ParE from Parapedobacter is a plasmid stabilization system protein, represented here by a sequence that may cover only one domain. The site comprised its N-terminal tail, the following strand and two helices.

Target: MADYNLYFSQEAKDSFEALLEQVKKRQGVKTAKQFQKDTRRVLGVVAKYPFAFQTIRGCACKARYRASHHFVLFRVVGDEVQLIVFFDNRQEPIL

Starting 82-residue minibinder: NPRKKEPSPAEELRLEFVYGNARVILAEVLREKFGEGVSEELIEREFKRVKKRIDDLVDERGNVDVSNREIEEIARAVVAEL

In silico complex, binder last:
């Protein structure tokens, strides 16, 4: 059975790419590649089990990266997962 | 401006999940037609055809927003030719 389809909102695209660039500039290419790998891992679990995650205000859910302070917010719409924003835990987004 | 041929990091990531779902959906459609004994080799061969059609759709549409319904339609069309 196929997993939920993931869609990036414009905010999710922009925030992910901003975090990736920040990691690359501050910690180097190797750490940026690890951040991409960690993102694939968390999104893989979200796509398979979106209802296993903490629900927050407005029916959004929050998934934590395994080994960092990053999170992704998403919501389930029908058979799809809409990614809302990627963020550093110390700079939680306003919903 | 190479924007048409170079997906952003987020778009690349999205496509990886689209292709993963496409492979699962294709395998299911192949098993419907040919039974549980469908080989990995057949799945891989036909997945290249499915992927090409997905890539063509992405190029024509100008975005990477491909639904599971659209993936299933492509997979069924590919398998119908077998």
């Amino acid at each position: 059975m196929a997993d939920y389809n993931l869609y990036f909102s414009q905010e999710a695209k922009d925030s992910f790419e901003a975090l990736l660039e920040q990691v690359k500039k501050r910690q180097g290419v190797k750490t940026a590649k690890q951040f991409q790998k960690d993102t694939r891992r968390v999104l893989g679990v979200v796509a398979k089990y979106p209802f296993a995650f903490q629900t927050i205000r407005g029916c959004a859910c929050k998934a934590r990266y395994r080994a960092s302070h990053h999170f992704v917010l998403f919501r389930v719409v029908g058979d799809e997962v809409q990614l809302i924003v990627f963020f550093d835990n110390r700079q939680e987004p306003i919903l | 401006n190479p924007r048409k041929k170079e997906p952003s990091p987020a778009e690349e990531l999205r496509l990886e999940f689209v292709y993963g779902n496409a492979r699962v959906i294709l395998a299911e459609v192949l098993r419907e037609k040919f039974g549980e004994g469908v080989s990995e080799e057949l799945i891989e061969r036909e997945f290249k055809r499915v992927k090409k059609r997905i890539d063509d759709l992405v190029d024509e549409r100008g975005n990477v927003d491909v639904s599971n319904r659209e993936i299933e339609e492509i997979a069924r069309a590919v398998v119908a030719e077998l």

All structures and effects on binding were computed predictions, not measurements. Each mutant was built on, and compared with, the reference, meaning the best design so far. Mutations always refer to the binder, and ParE residues are marked as the target's.

## Mutant 1

Variant p.Arg14Leu + p.Glu16Trp + p.Asn68Thr showed a predicted loss in affinity. In the first helix, Leu14 touched target Phe8 but lacked arginine's hydrogen bond to the target Leu6 backbone, and Trp16 met target Arg40 without a salt bridge. In the third helix, Thr68 lost the bond to the target Asp3 backbone.

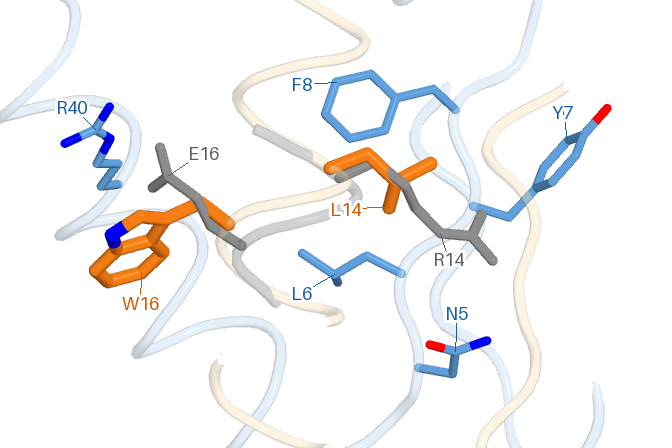
p.Arg14Leu and p.Glu16Trp near target Leu6, Phe8 and Arg40, with old side chains gray, new ones orange and target residues blue. The close-ups each come from a single predicted structure, whose polar contacts are dashed; the text follows the consensus of the predictions, so the two can differ.

## Mutant 2

The pair p.Glu16Lys + p.Val24Ile was a downgrade to modelled binding. Ile24 kept valine's contacts with target Met1 and Ala2. Lys16 put a positive charge beside target Arg40, making repulsion the likelier cause.

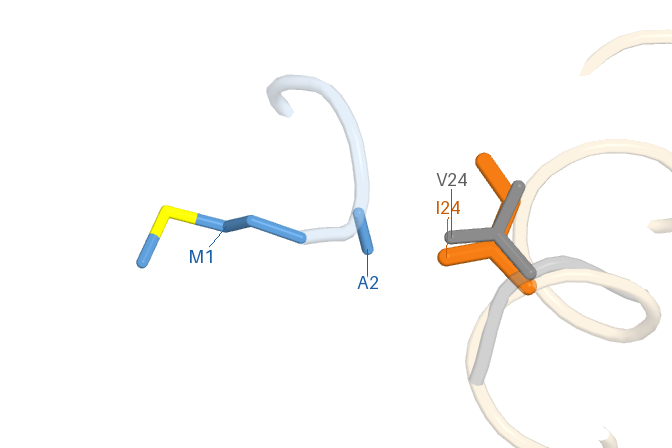
p.Val24Ile beside target Met1 and Ala2.

## Mutant 3

As a result of p.Ser8Lys + p.Glu11Lys, much predicted affinity was lost. Ser8, just before the first helix, had hydrogen-bonded to target Glu17, and Glu11 had grazed target Lys13. The mutant could not be placed reliably, though Lys11 may have repelled that lysine.

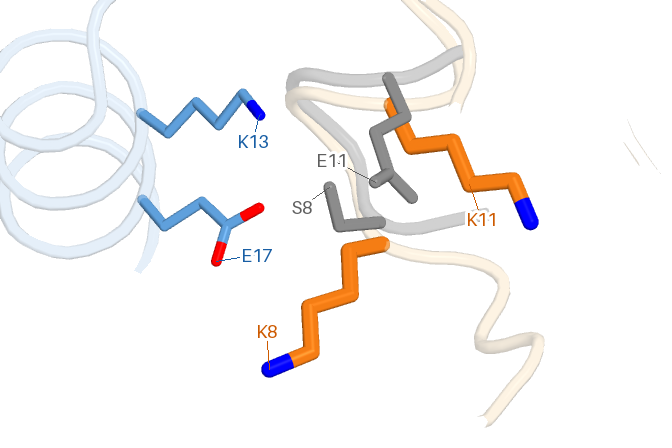
p.Ser8Lys and p.Glu11Lys with target Lys13 and Glu17.

## Mutant 4

Mutant p.Leu13Tyr + p.Asn21Lys suffered a large loss in computed affinity. Leu13 had nestled among target Phe8, Phe16, Arg40 and Leu43, while Asn21 had bonded to the target Asp3 backbone. Both replacements were bulkier and perhaps fitted poorly, but no dependable complex emerged.

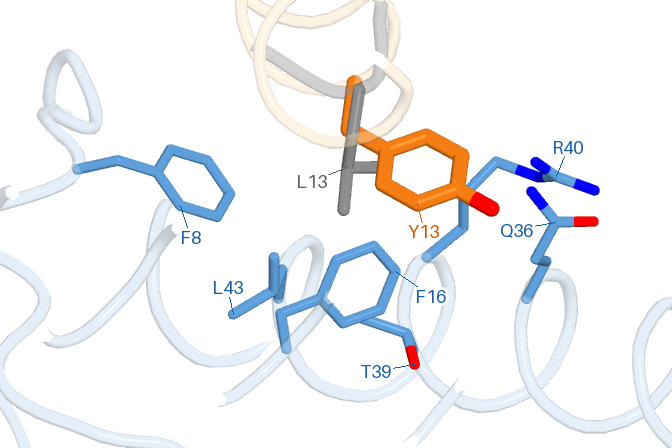
p.Leu13Tyr, overlaid on the reference pose, among target Phe8, Phe16, Arg40 and Leu43.

## Mutant 5

The set p.Pro9Leu + p.Arg14Lys + p.Glu16Ala was a severe downgrade to predicted binding. It replaced a proline resting on target Glu17 and Leu20, the arginine along the target strand and the salt-bridge partner of target Arg40. The new arrangement was too uncertain to apportion blame.

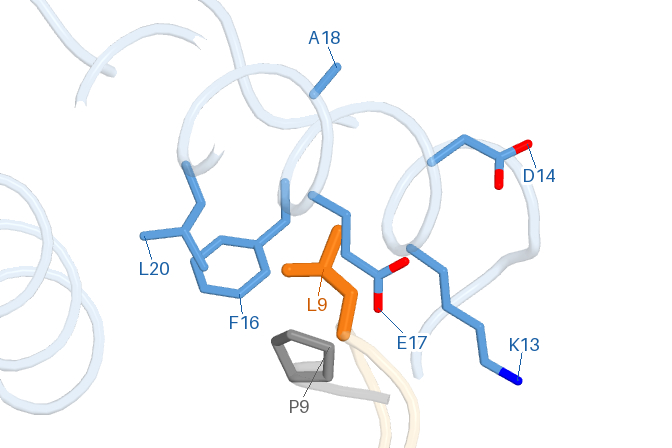
p.Pro9Leu, overlaid on the reference pose, near target Phe16, Glu17 and Leu20.

## Mutant 6

With p.Ser8Thr + p.Asp65Glu, expected affinity fell. Thr8 preserved the hydrogen bond to target Glu17. Glu65, in the loop before the third helix, stayed against target Tyr7 and gained a salt bridge to target Lys13. However, binder Val66 lost its backbone bond to target Asn5, and binder Arg14 left target Tyr7, possibly outweighing the new pairing.

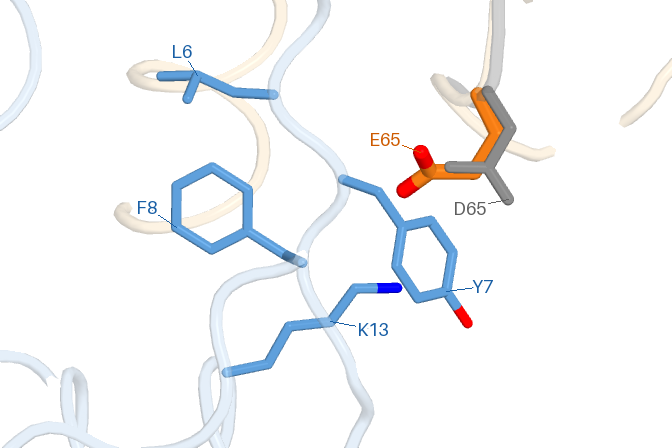
p.Asp65Glu near target Tyr7 and Lys13.

## Mutant 7

Variant p.Pro9Tyr + p.Val66Thr showed a loss in predicted affinity. Its pose was unreliable, so the fate of Val66's backbone bond to target Asn5 was unknown. Tyrosine may have suited the surface at target Glu17 and Leu20 less than the compact, rigid proline.

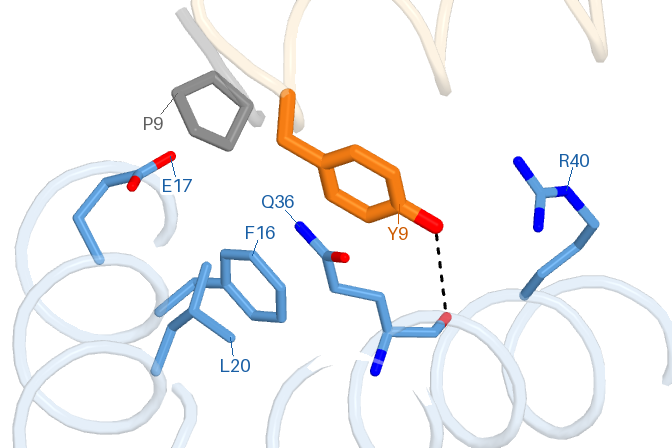
p.Pro9Tyr near target Glu17 and Leu20.

## Mutant 8

The combination p.Arg14Leu + p.Glu16Trp + p.Glu28Leu was roughly neutral for modelled binding. Leu14 lay against target Leu6 and Phe8, Trp16 again replaced the salt bridge with packing, and Leu28 gave up a hydrogen bond to the target Met1 backbone. Unlike mutant 1, this design retained Asn68, which gained a backbone bond to target Asn5. That hinted at the asparagine's value, although Leu28 also differed.

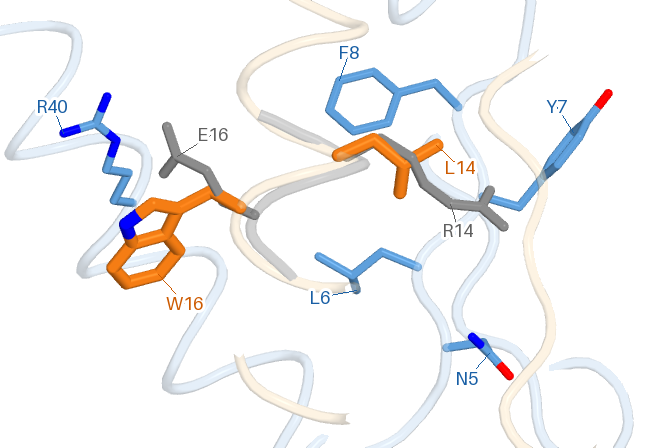
p.Arg14Leu and p.Glu16Trp near target Leu6, Phe8 and Arg40.

## Mutant 9

As a result of p.Glu11Asp + p.Arg14Glu, predicted affinity rose greatly. Asp11 formed a salt bridge with target Lys13, which glutamate had only brushed. Glu14 kept contact with target Phe8 but relinquished target Leu6 and Tyr7, while binder Asn68 gained a backbone bond to target Asn5. Better charge matching around the target lysine plausibly helped, though neither mutation was tested alone. This mutant became the reference.

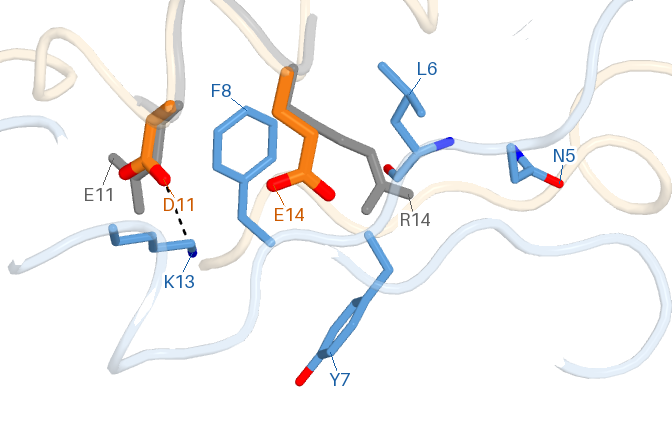
p.Arg14Glu and p.Glu11Asp near target Phe8 and Lys13.

## Mutant 10

Mutant p.Glu14Gln + p.Val18Ala + p.Asp65Asn showed a gain in computed affinity. Gln14 added a hydrogen bond to the target Phe8 backbone, and binder Ala10 regained contact with that residue. Position 18 made no lasting target contact, and Asn65 rested on target Tyr7 as aspartate had. Glutamine's amide, able to donate hydrogen bonds, offered the likeliest explanation. All three mutations entered the reference.

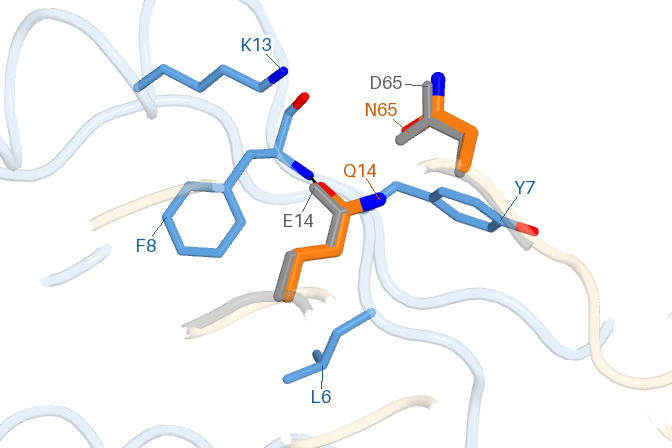
p.Glu14Gln and p.Asp65Asn beside target Tyr7 and Phe8.

## Mutant 11

The set p.Arg23Lys + p.Glu46Thr + p.Asn65Asp was about neutral for predicted binding and was not retained. Positions 23 and 46 had no persistent target contacts, and Asp65 still touched target Tyr7. This reversal suggested that Asn65 had contributed little to the preceding gain.

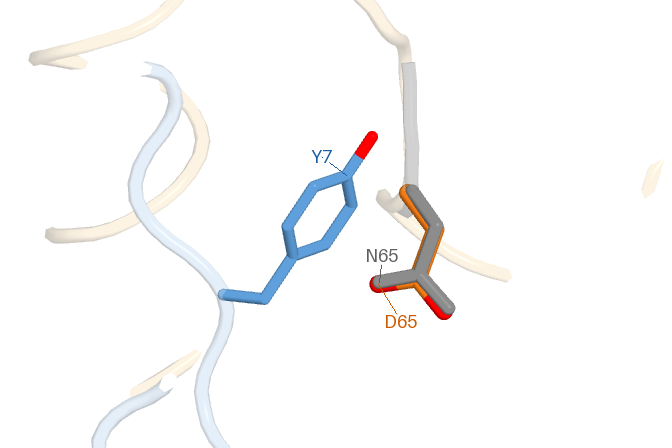
p.Asn65Asp beside target Tyr7.

## Mutant 12

Following p.Pro9Glu + p.Asn68Ala, expected affinity dropped sharply. Glu9 kept contact with target Leu20 and hydrogen-bonded to target Glu17 and Gln36, but brought an acid near that glutamate. Ala68 lost the bond to the target Asp3 backbone and only skimmed target Asn5. Either change could have outweighed the new bonds.

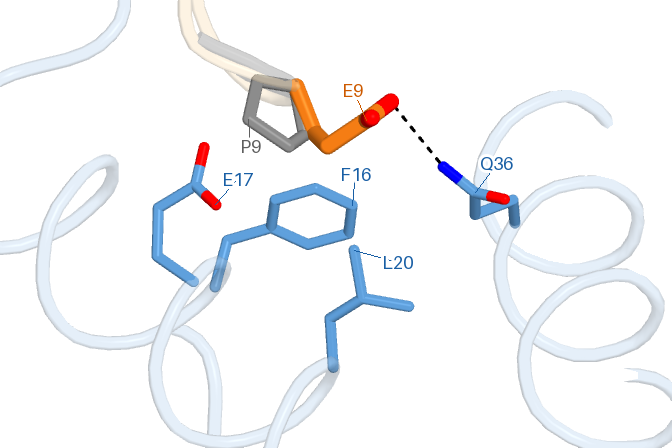
p.Pro9Glu among target Glu17, Leu20 and Gln36.

## Mutant 13

Variant p.Gln14Met + p.Asn21Ile incurred a large predicted loss in affinity. Met14 touched target Leu6 and Phe8, but neither nonpolar side chain could maintain its predecessor's bond to the target backbone, at Phe8 and Asp3 respectively. Binder Val24 also left target Met1 and Ala2, suggesting a looser hold on the tail.

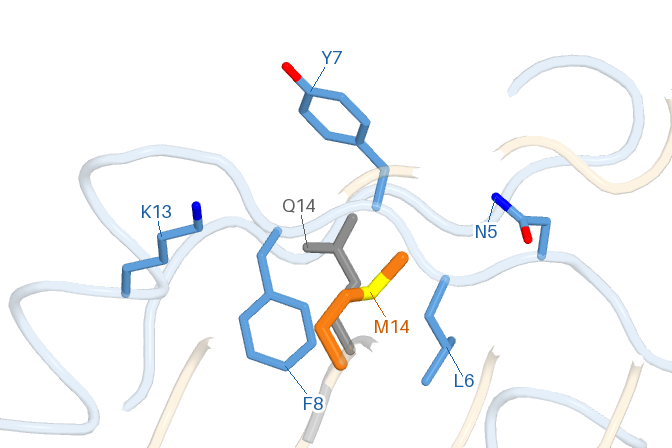
p.Gln14Met near target Leu6 and Phe8.

## Mutant 14

The combination p.Gln14Leu + p.Phe17Asn + p.Val66Ala was a major downgrade to modelled binding. Leu14 traded its predecessor's hydrogen bond for wider strand contact, and Ala66 kept the backbone bond to target Asn5. Asn17 bonded to the backbone of target Tyr4 and Leu6 but abandoned target Arg40, Leu43 and Gly44. Those bonds apparently could not replace the aromatic ring's packing.

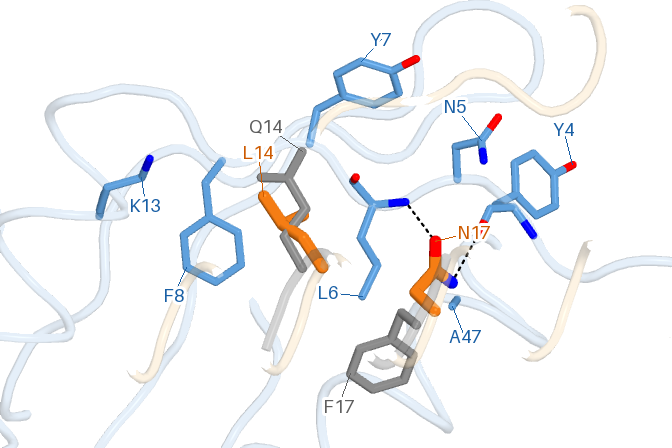
p.Phe17Asn and p.Gln14Leu along target Tyr4, Leu6 and Phe8.

## Mutant 15

As a result of p.Asn21Phe + p.Glu28Tyr, computed affinity fell steeply. Phe21 lay against target Asp3 and Asn5 without asparagine's hydrogen bond, and Tyr28 lost hold of target Met1. Binder Gln14 and Asn68 also lost their bonds to target Phe8 and Asp3, with Asn68 turning to target Asp79. The bulky rings may have disturbed the polar network along the tail.

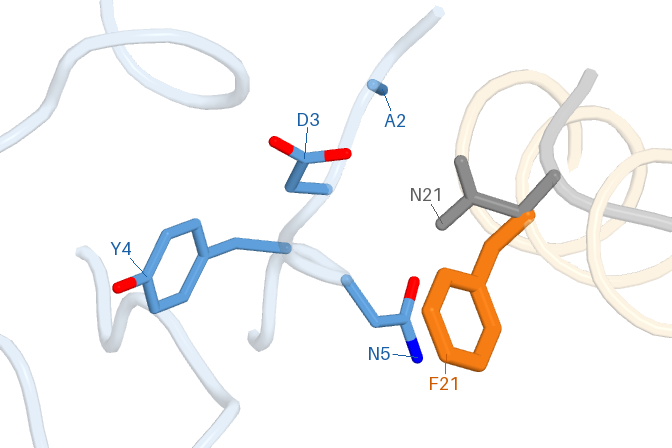
p.Asn21Phe near target Asp3 and Asn5.

## Mutant 16

Mutant p.Phe17Tyr + p.Ser67His showed a large loss in predicted affinity. Tyr17 retained contact with target Leu6, Leu43 and Gly44 and bonded to the backbone of target Arg40 and Gly44. His67, replacing a loop serine that grazed target Asn5, bonded to target Glu80. These contacts did not explain the loss, though burying a hydroxyl may have been costly.

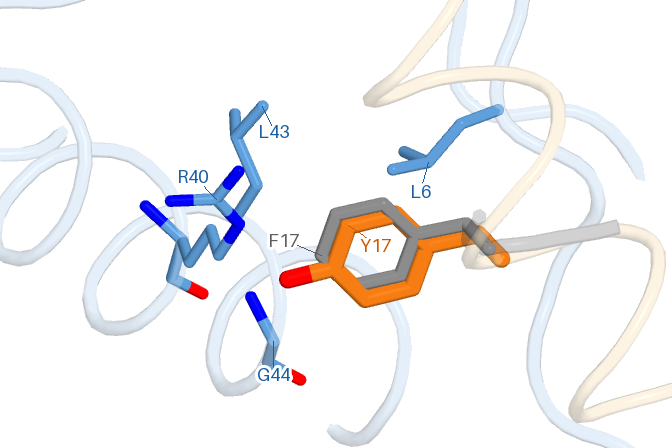
p.Phe17Tyr among target Leu6, Arg40, Leu43 and Gly44.

## Mutant 17

The pair p.Leu13Phe + p.Glu16Gly was a steep downgrade to expected binding. Phe13 reached additionally to target Gln36 and Thr39, but binder Ala10 stopped packing against target Glu17 and binder Gln14 lost its bond to target Phe8, consistent with crowding. Gly16 removed the salt bridge to target Arg40 and may have destabilized the helix.

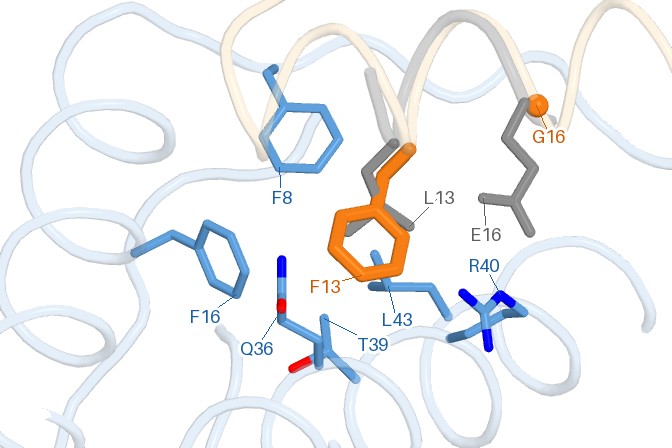
p.Leu13Phe and p.Glu16Gly near target Phe8, Phe16, Thr39 and Arg40.

## What the predictions favored

The best design was mutant 10, differing from the start by p.Glu11Asp + p.Arg14Gln + p.Val18Ala + p.Asp65Asn. Its interface was confidently modelled and its predicted binding far better.

Final sequence: NPRKKEPSPADELQLEFAYGNARVILAEVLREKFGEGVSEELIEREFKRVKKRIDDLVDERGNVNVSNREIEEIARAVVAEL

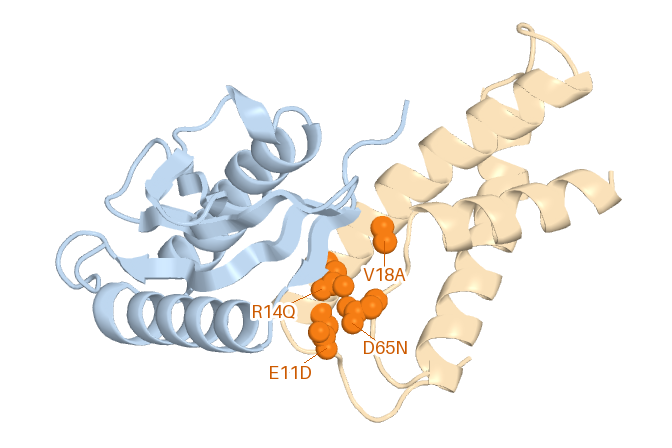
The final complex, with the target pale blue, the binder pale orange and side chains differing from the start as orange spheres.

Because mutations came in groups, individual preferences remained inferences. The predictions favored a nonpolar core on the binder's first helix: Pro9 against target Leu20, Leu13 against target Phe8 and Phe16, and Phe17 against target Leu6, Leu43 and Gly44. Around it, they favored binder Ser8 bonding to target Glu17, Asp11 facing target Lys13, and Glu16 facing target Arg40, although one mutant carrying Trp16 held level. Along the target's strand and tail, they favored amides at binder positions 14, 21 and 68, bonding to the backbone of target Phe8 and Asp3. Binder position 65 accepted asparagine or aspartate.

The changes to avoid were lysines facing the target's positive residues, larger or more polar side chains in the core, and replacement of Asn21 or Asn68. Extra hydrogen bonds or salt bridges did not by themselves ensure better predicted binding.